A binder for ribosome-binding factor A faced a problem of mixed chemistry. The site considered here brought together charged and polar helix side chains, a short strand, and loops bearing hydrophobic groups. Covering nonpolar surface generally helps binding, but any polar group buried along with it loses its water and needs a new partner. All structures and changes in binding described here were computed, and none was measured.

The target sequence was: METARTRKVGELIKEEISEIIQKEIKDPRIGFVTITGVDVTPGLRFAHVFISVLGNKKQKESTLKGLQSSSGFLRKELSKRIRLKYFPELKFEFDPSIEAGRRIDKIIRKLHKHEEKRDKKTK

The starting binder, a nanobody, was: EVQLVESGGGLVQPGGSLRLSCAASDYSISLYDMGWYRQAPGKGREFVAAINIKGKILYADSVKGRFTISRDNSKNTVYLQMNSLRAEDTAVYYCAAQRGLLRPFDYWGQGTQVTVSS

The two are predicted to dock like this:
């Protein structure tokens, strides 16, 4: 069950994790990544961090591995910025809506006003 | 608002070379991931090359070994050196920019035409 609390925590994680990854993570496996969303489970056990990665399958998997191997560091840095009794564990996953959008595509470039990834538009 | 202006396109014979430039105004490219995309007639926009703020470079497989992306922060310009051009490289080439990890490439230039034909 999604609550106002889990939604708010997810929004905070999304904003802060983007900055930490860009500025603090030096793992060479991490390529060109976009954080597309964060879903926090009830009880704050997990935060599912959805990503989109530029590159072929191998480069995408390499980036995912680099981010997941950094999850402990990222969780620690996030807990300094977001005060919670229990900070959720981070799980990085490819964004299924981006994959679906690419196939039906024709693609809406980046969705600013809609807040949604389900907008359909070719370039 | 970020503005990107591409230049250097034109008509070239197969096997030839071109160098595209993307000049940015009103901001420093050192703060952005920069990339090149292309769109051939009747096709979708396709990734060509990118360089991130840390200097990591990525190429599409179709251009690897033939194209070189580079950045000159003093001229606030990104380049795409295109060698060994082929007919299938014919497209409008777009410069694109992305700041941070929350907004995928959402700043685009107007494009410059590259035509490879005998």
């Amino acid at each position: 069950m999604e609550t106002a609390r889990t939604r708010k925590v997810g929004e905070l994680i999304k904003e802060e994790i983007s900055e930490i990854i860009q500025k603090e993570i030096k793992d060479p496996r991490i390529g060109f990544v976009t954080i597309t969303g964060v879903d926090v489970t009830p009880g704050l056990r997990f935060a599912h961090v959805f990503i989109s990665v530029l590159g072929n399958k191998k480069q995408k998997e390499s980036t995912l591995k680099g981010l997941q191997s950094s999850s402990g560091f990222l969780r620690k840095e996030l807990s300094k910025r977001i005060r919670l009794k229990y900070f959720p564990e981070l799980k990085f996953e490819f964004d299924p809506s981006i994959e679906a959008g690419r196939r039906i595509d024709k693609i809406i470039r980046k969705l600013h006003k809609h807040e949604e990834k389900r907008d359909k538009k070719t370039k | 608002e970020v503005q990107l202006v591409e230049s250097g396109g034109g008509l070239v014979q197969p096997g030839g070379s071109l160098r595209l430039s993307c000049a940015a105004s009103d901001y420093s490219i050192s703060l952005y991931d920069m990339g090149w995309y292309r769109q051939a007639p009747g096709k979708g926009r396709e990734f060509v090359a990118a360089i991130n703020i840390k200097g990591k470079i990525l190429y599409a497989d179709s251009v690897k070994g033939r194209f070189t992306i580079s950045r000159d922060n003093s001229k606030n310009t990104v380049y795409l050196q295109m060698n060994s051009l082929r007919a299938e490289d014919t497209a409008v080439y777009y410069c694109a920019a992305q700041r941070g990890l929350l907004r995928p490439f959402d700043y685009w230039g107007q494009g410059t035409q590259v035509t490879v034909s005998s």

Residues are numbered sequentially along each chain, not by an antibody scheme. Every replacement was made in the binder, within its variable loops CDR1, CDR2 and CDR3, and each mutant was compared with the running best. At first that was the starting design, which could not be placed reliably on the target, so its contacts were unknown.

The first mutant, Lys56Phe, exchanged a flexible, positively charged CDR2 side chain for an aromatic ring. Predicted affinity fell. The mutant had no dependable placement either, so contacts could not show whether the lost charge or the added ring was responsible.

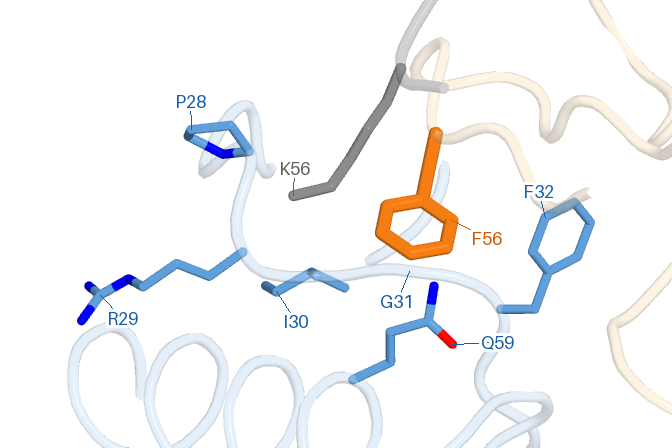
Lys56Phe is shown with target Pro28, Ile30, Gly31 and Phe32, with the old side chain gray, the new one orange and target residues blue. Only one of the repeated predictions is pictured each time, with dashes for its possible hydrogen bonds; only those that persist from model to model count as bonds in the text.

Gly100Leu + Phe105Asn added a hydrophobic side chain at one point in CDR3 and put a small amide in place of a ring at another. The calculation disfavored the pair, and no clear binding mode emerged. Glycine permits backbone shapes that leucine resists, while asparagine offers little nonpolar surface, so either replacement could have been costly.

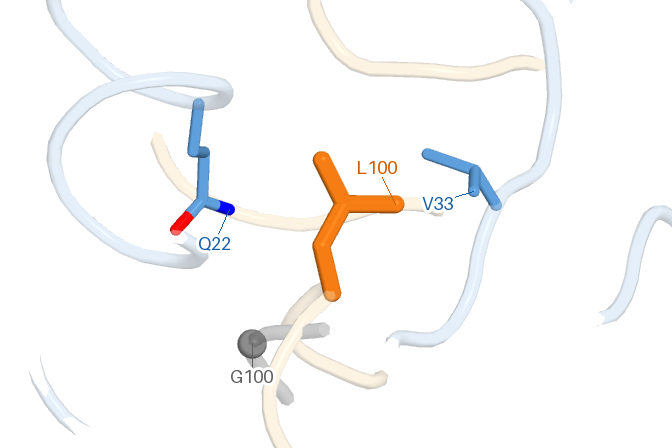
Gly100Leu is shown with target Gln22 and Val33.

Leu101Ile, also in CDR3, kept the size and hydrophobicity of the side chain but moved its branch next to the backbone. Predicted affinity was lower. No trustworthy contacts were available, but this lone exchange of isomers suggested that the position was sensitive to shape.

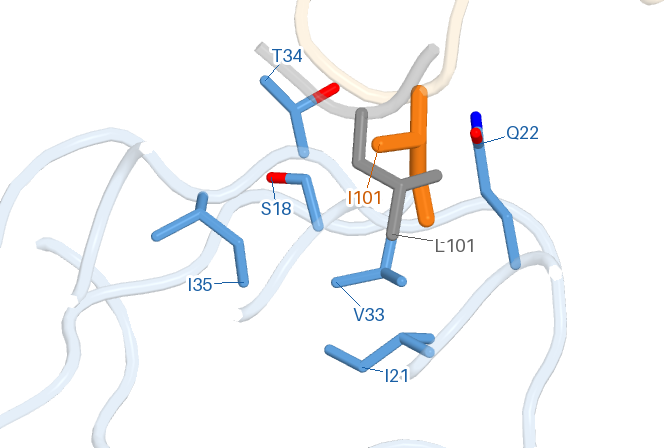
Leu101Ile is shown with target Ser18, Ile21, Gln22 and Ile35.

Leu58Phe + Phe105Leu in effect moved an aromatic ring from CDR3 to CDR2, leaving the overall composition unchanged. This was predicted to be damaging. The geometry of the complex stayed uncertain, and the loss could not be assigned to either position.

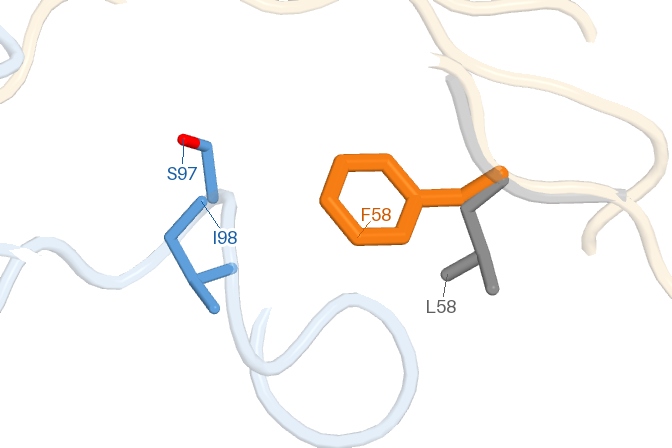
Leu58Phe is shown with target Ser97 and Ile98, with the old binder laid onto the new pose.

Ala50Met + Phe105Glu lengthened a small CDR2 side chain and replaced the CDR3 phenylalanine with an acid. Predicted affinity fell, again without a reliable structure to explain it. Every mutant that had removed the ring at 105 had now lost ground, although each had carried a second replacement.

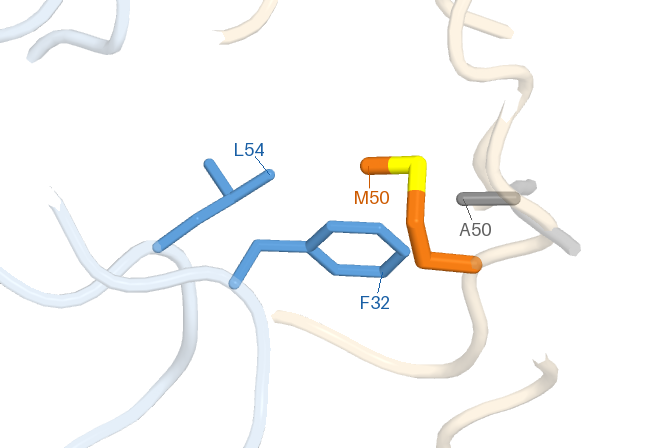
Ala50Met is shown with target Phe32 and Leu54.

Ile51Val shortened a CDR2 side chain by one carbon while keeping its branching. The replacement was predicted to be tolerated, leaving the mutant about level with the starting design, which remained the running best. Contacts were still undefined, but that carbon apparently mattered little.

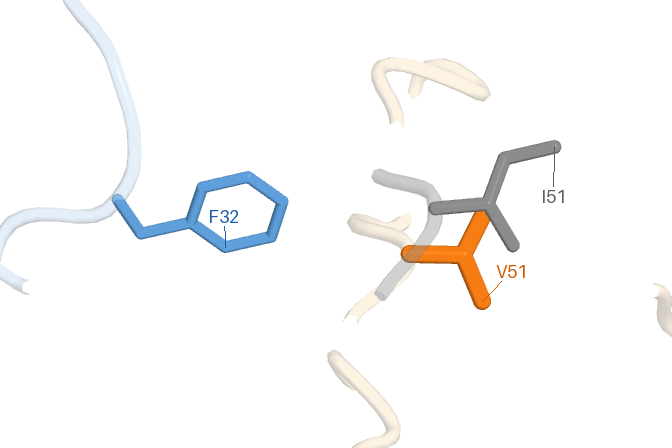
Ile51Val is shown with target Phe32.

Leu101Gly + Arg103Tyr removed one CDR3 side chain entirely and turned a charged one into a neutral aromatic. The combination was disfavored by the calculation and gave no credible binding geometry. Glycine may have cost nonpolar surface and loosened the loop, though the tyrosine could also have contributed.

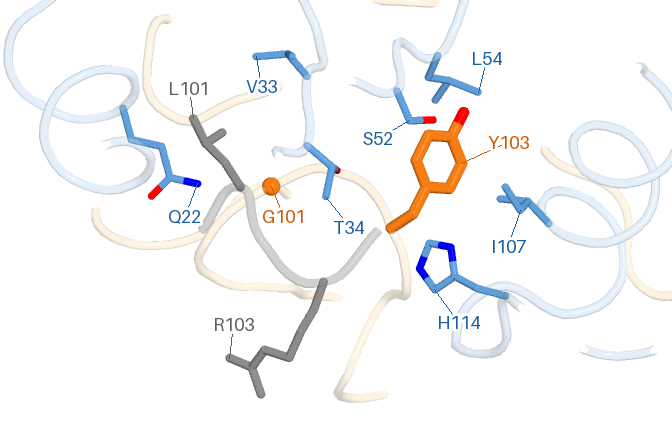
Leu101Gly + Arg103Tyr is shown with target Gln22, Val33, Thr34 and Leu54.

Leu101Ile + Leu102Thr replaced neighboring CDR3 leucines with beta-branched residues, which fork at the first side-chain carbon. Predicted affinity was lower, and the placement remained unresolved. Because Leu101Ile had already been disfavored alone, the result said little about threonine at 102.

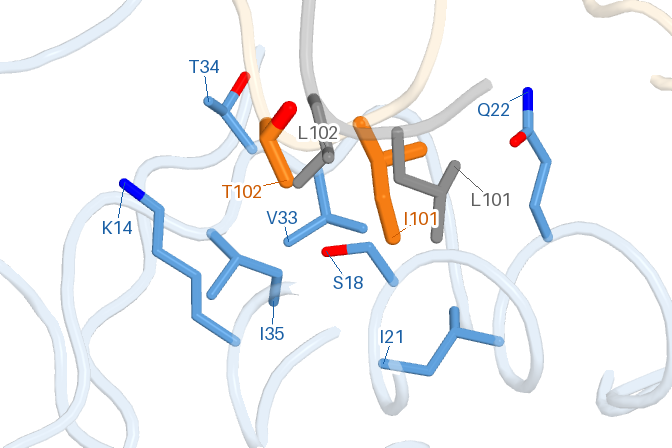
Leu101Ile + Leu102Thr is shown with target Lys14, Ser18, Ile21 and Gln22.

Phe105Trp enlarged the CDR3 aromatic side chain, whose contacts were unknown, from a phenyl ring to an indole. Predicted affinity rose, and this mutant became the running best. The binder now had a well-defined position, with Trp105 resting against Leu54 in a target loop. The broader ring plausibly offered more nonpolar surface to that leucine. A preference for a large aromatic would also fit the earlier losses in mutants carrying asparagine, leucine or glutamate here.

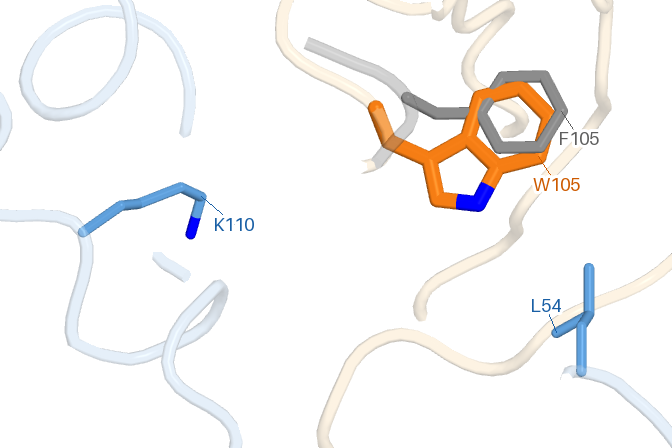
Phe105Trp is shown with target Leu54 and Lys110.

With Trp105 carried forward, Asp33Leu + Asn52Tyr altered two residues near target Phe32. Asp33 in CDR1 had only grazed that residue, whereas Asn52 in CDR2 had packed against it. Predicted affinity fell sharply, and the binder could no longer be placed with confidence. Tyrosine may have been too bulky, or the aspartate may have supported the loop structure. In either case, a nearby target ring was no guarantee that more hydrophobic side chains would fit.

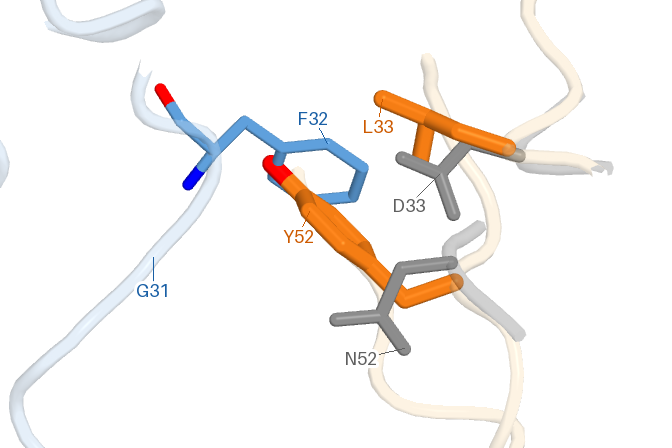
Asp33Leu + Asn52Tyr is shown with target Gly31 and Phe32, with the mutant laid onto the earlier design's pose.

Ile51Thr + Pro104Ile changed a CDR2 residue in marginal contact with target Phe32 and a CDR3 proline that lay against target Thr34. The pair was predicted to be damaging, and its new contacts could not be established. Proline restricts the backbone, so its removal may have made CDR3 less ordered. Alternatively, position 51, which had accepted valine, may have needed to stay nonpolar.

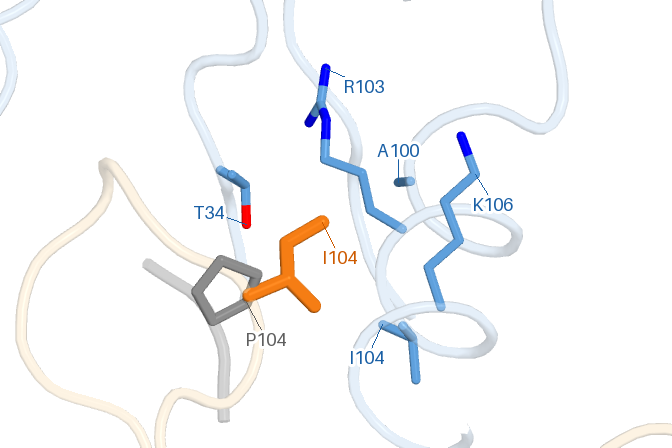
Pro104Ile is shown with target Thr34, Ala100, Arg103 and Ile104.

Gln98Arg + Arg103Thr relocated a positive charge within CDR3. Gln98 had just brushed target Phe32, and the binder's Arg103 had made no consistent contact with the target. Predicted affinity rose greatly, and this mutant, still carrying Trp105, became the running best.

Arg98 now formed hydrogen bonds to the backbone of target Val33 and to target Thr34, while Thr103 touched Thr34 only lightly. Arginine has a long reach and several hydrogen-bond donors, which suit the oxygen atoms of an exposed strand. The binder also shifted on the target, giving up a hydrogen bond from its Arg45 backbone to target Asp105, along with the packing of its Leu58 on target Gln59 and its Leu101 on target Val33. The new bonds to the strand were a likely source of the gain, but neither replacement was tested alone, so the credit belonged to the pair.

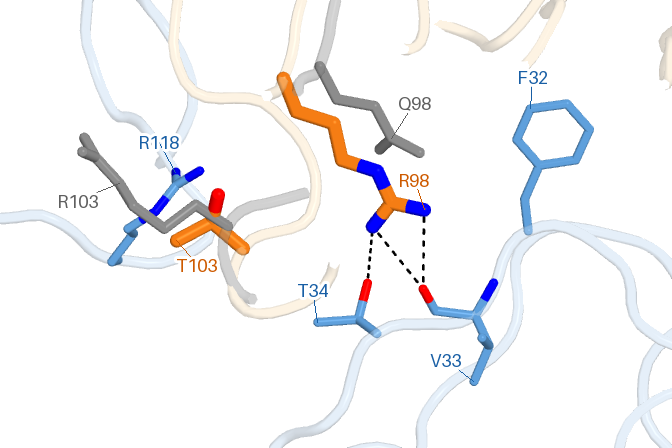
Gln98Arg + Arg103Thr is shown with target Phe32, Val33 and Thr34.

Trp105Glu put a carboxylate in place of the indole, which in the shifted complex made only glancing contact with target Leu54. Predicted affinity was far lower, and no reliable binding mode remained. So faint a contact did not explain so large a loss. Tryptophan may have helped to shape CDR3, or a charge may have been poorly accommodated near the leucine, and the result agreed with the earlier preference for a large ring.

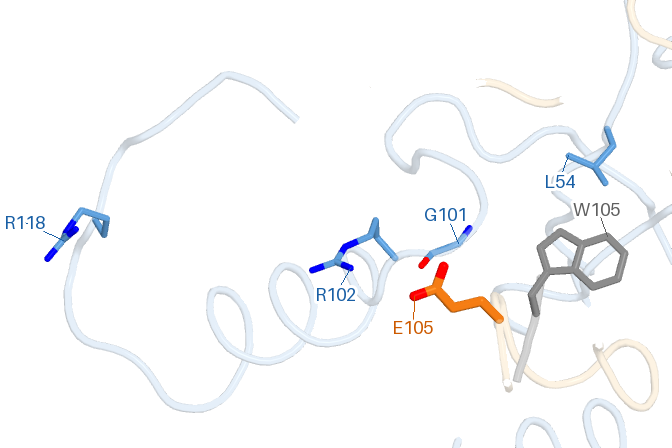
Trp105Glu is shown with target Leu54, Gly101, Arg102 and Arg118.

Leu58Arg + Leu102Ile involved two separate patches. Leu58 in CDR2 had lain against target Phe32 and Leu54, and Leu102 in CDR3 against Lys14 and Ser18 of a target helix. The calculation strongly disfavored this mutant. Ile102 kept the same partners, while Arg58 retained Phe32 but exchanged Leu54 for Gln59. Bringing a charge onto a hydrophobic patch seemed the likelier cause, although a poorer fit of isoleucine could not be excluded.

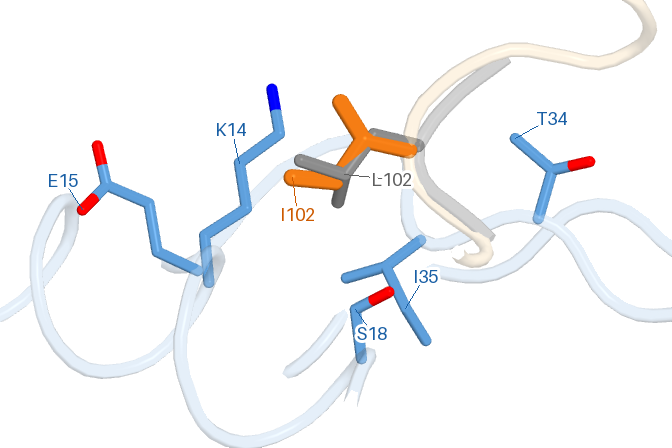
Leu102Ile is shown with target Lys14, Glu15 and Ser18.

Asn52Ile + Lys54Ser changed two CDR2 residues. Asn52 had sat against target Phe32, and Lys54 had donated hydrogen bonds to the backbone of target Ile21, Gln22 and Ile25. Predicted affinity fell steeply, and the complex became ill defined. Carbonyl oxygens at the end of a helix lack their usual partners and suit a lysine's ammonium group, and serine was probably too short to reach them. However, both mutants that replaced Asn52 fared very poorly, so that position may have shared the blame.

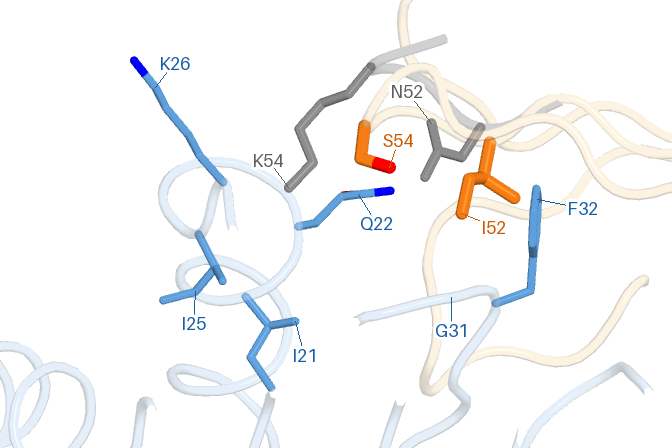
Asn52Ile + Lys54Ser is shown with target Ile21, Gln22, Ile25 and Phe32, with the mutant laid onto the earlier design's pose.

Arg98His + Leu101Val shortened two CDR3 side chains. Arg98 had hydrogen-bonded to target Val33 and Thr34. Leu101 had nestled against target Ser18, Ile21 and Gln22, while its backbone bonded to Ser18 and to the backbone of target Ile35. The pair was predicted to be severely damaging, and left no dependable contacts to inspect. Histidine, shorter and usually neutral, probably could not reproduce the arginine's bonds. Valine was beta-branched, like the isoleucine disfavored earlier at 101, and may have fitted the helix poorly. The two effects could not be separated.

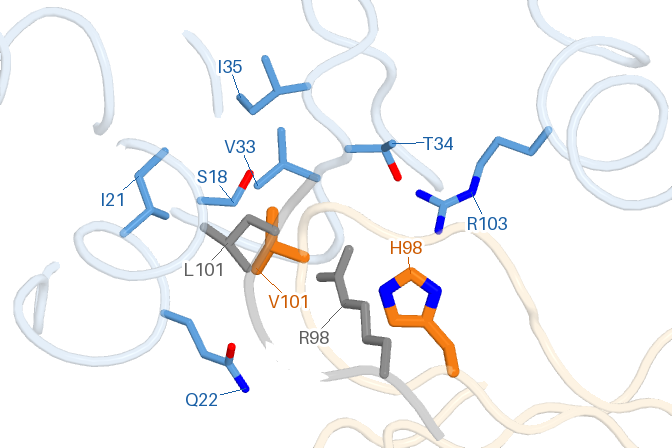
Arg98His + Leu101Val is shown with target Ser18, Ile21, Gln22, Val33, Thr34 and Ile35.

The best design overall was Gln98Arg + Arg103Thr + Phe105Trp, with far higher predicted affinity than the start and a confidently modelled interface. Its sequence was: EVQLVESGGGLVQPGGSLRLSCAASDYSISLYDMGWYRQAPGKGREFVAAINIKGKILYADSVKGRFTISRDNSKNTVYLQMNSLRAEDTAVYYCAARRGLLTPWDYWGQGTQVTVSS

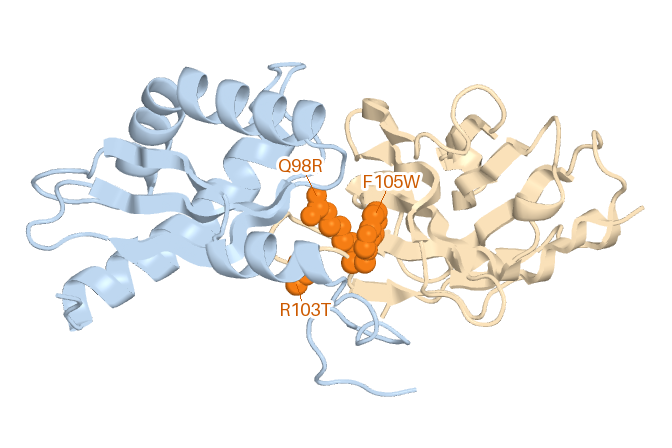
The whole final complex is shown with the target pale blue, the binder pale orange and the side chains that differ from the start as orange spheres.

Taken together, the predictions favored a binder that paired long hydrogen-bond donors with the target's backbone and covered the nonpolar surface nearby. The donors were Arg98, introduced together with Thr103, for the target strand at Val33 and Thr34, and Lys54 and Lys56 for the helix end and the loop at Pro28. Leucines at 101 and 102 lay along the target helix, with Ile53 against its Gln22. The binder's Ala50, Asn52 and Leu58 gathered around target Phe32, and Leu58 joined framework Phe47 in covering target Leu54. Tryptophan was the preferred residue at 105, despite its slight final contact.

The calculation disfavored isoleucine at 101, phenylalanine at 56 and glutamate at 105, each tested alone. Paired replacements argued, less conclusively, against shortening the donors at 54 and 98, putting a charge at 58, adding bulk around target Phe32 or removing Pro104. The favored surface therefore had basic side chains long enough to reach backbone oxygens, compact residues at 50 and 52, and leucines against the helix and the hydrophobic loop patch.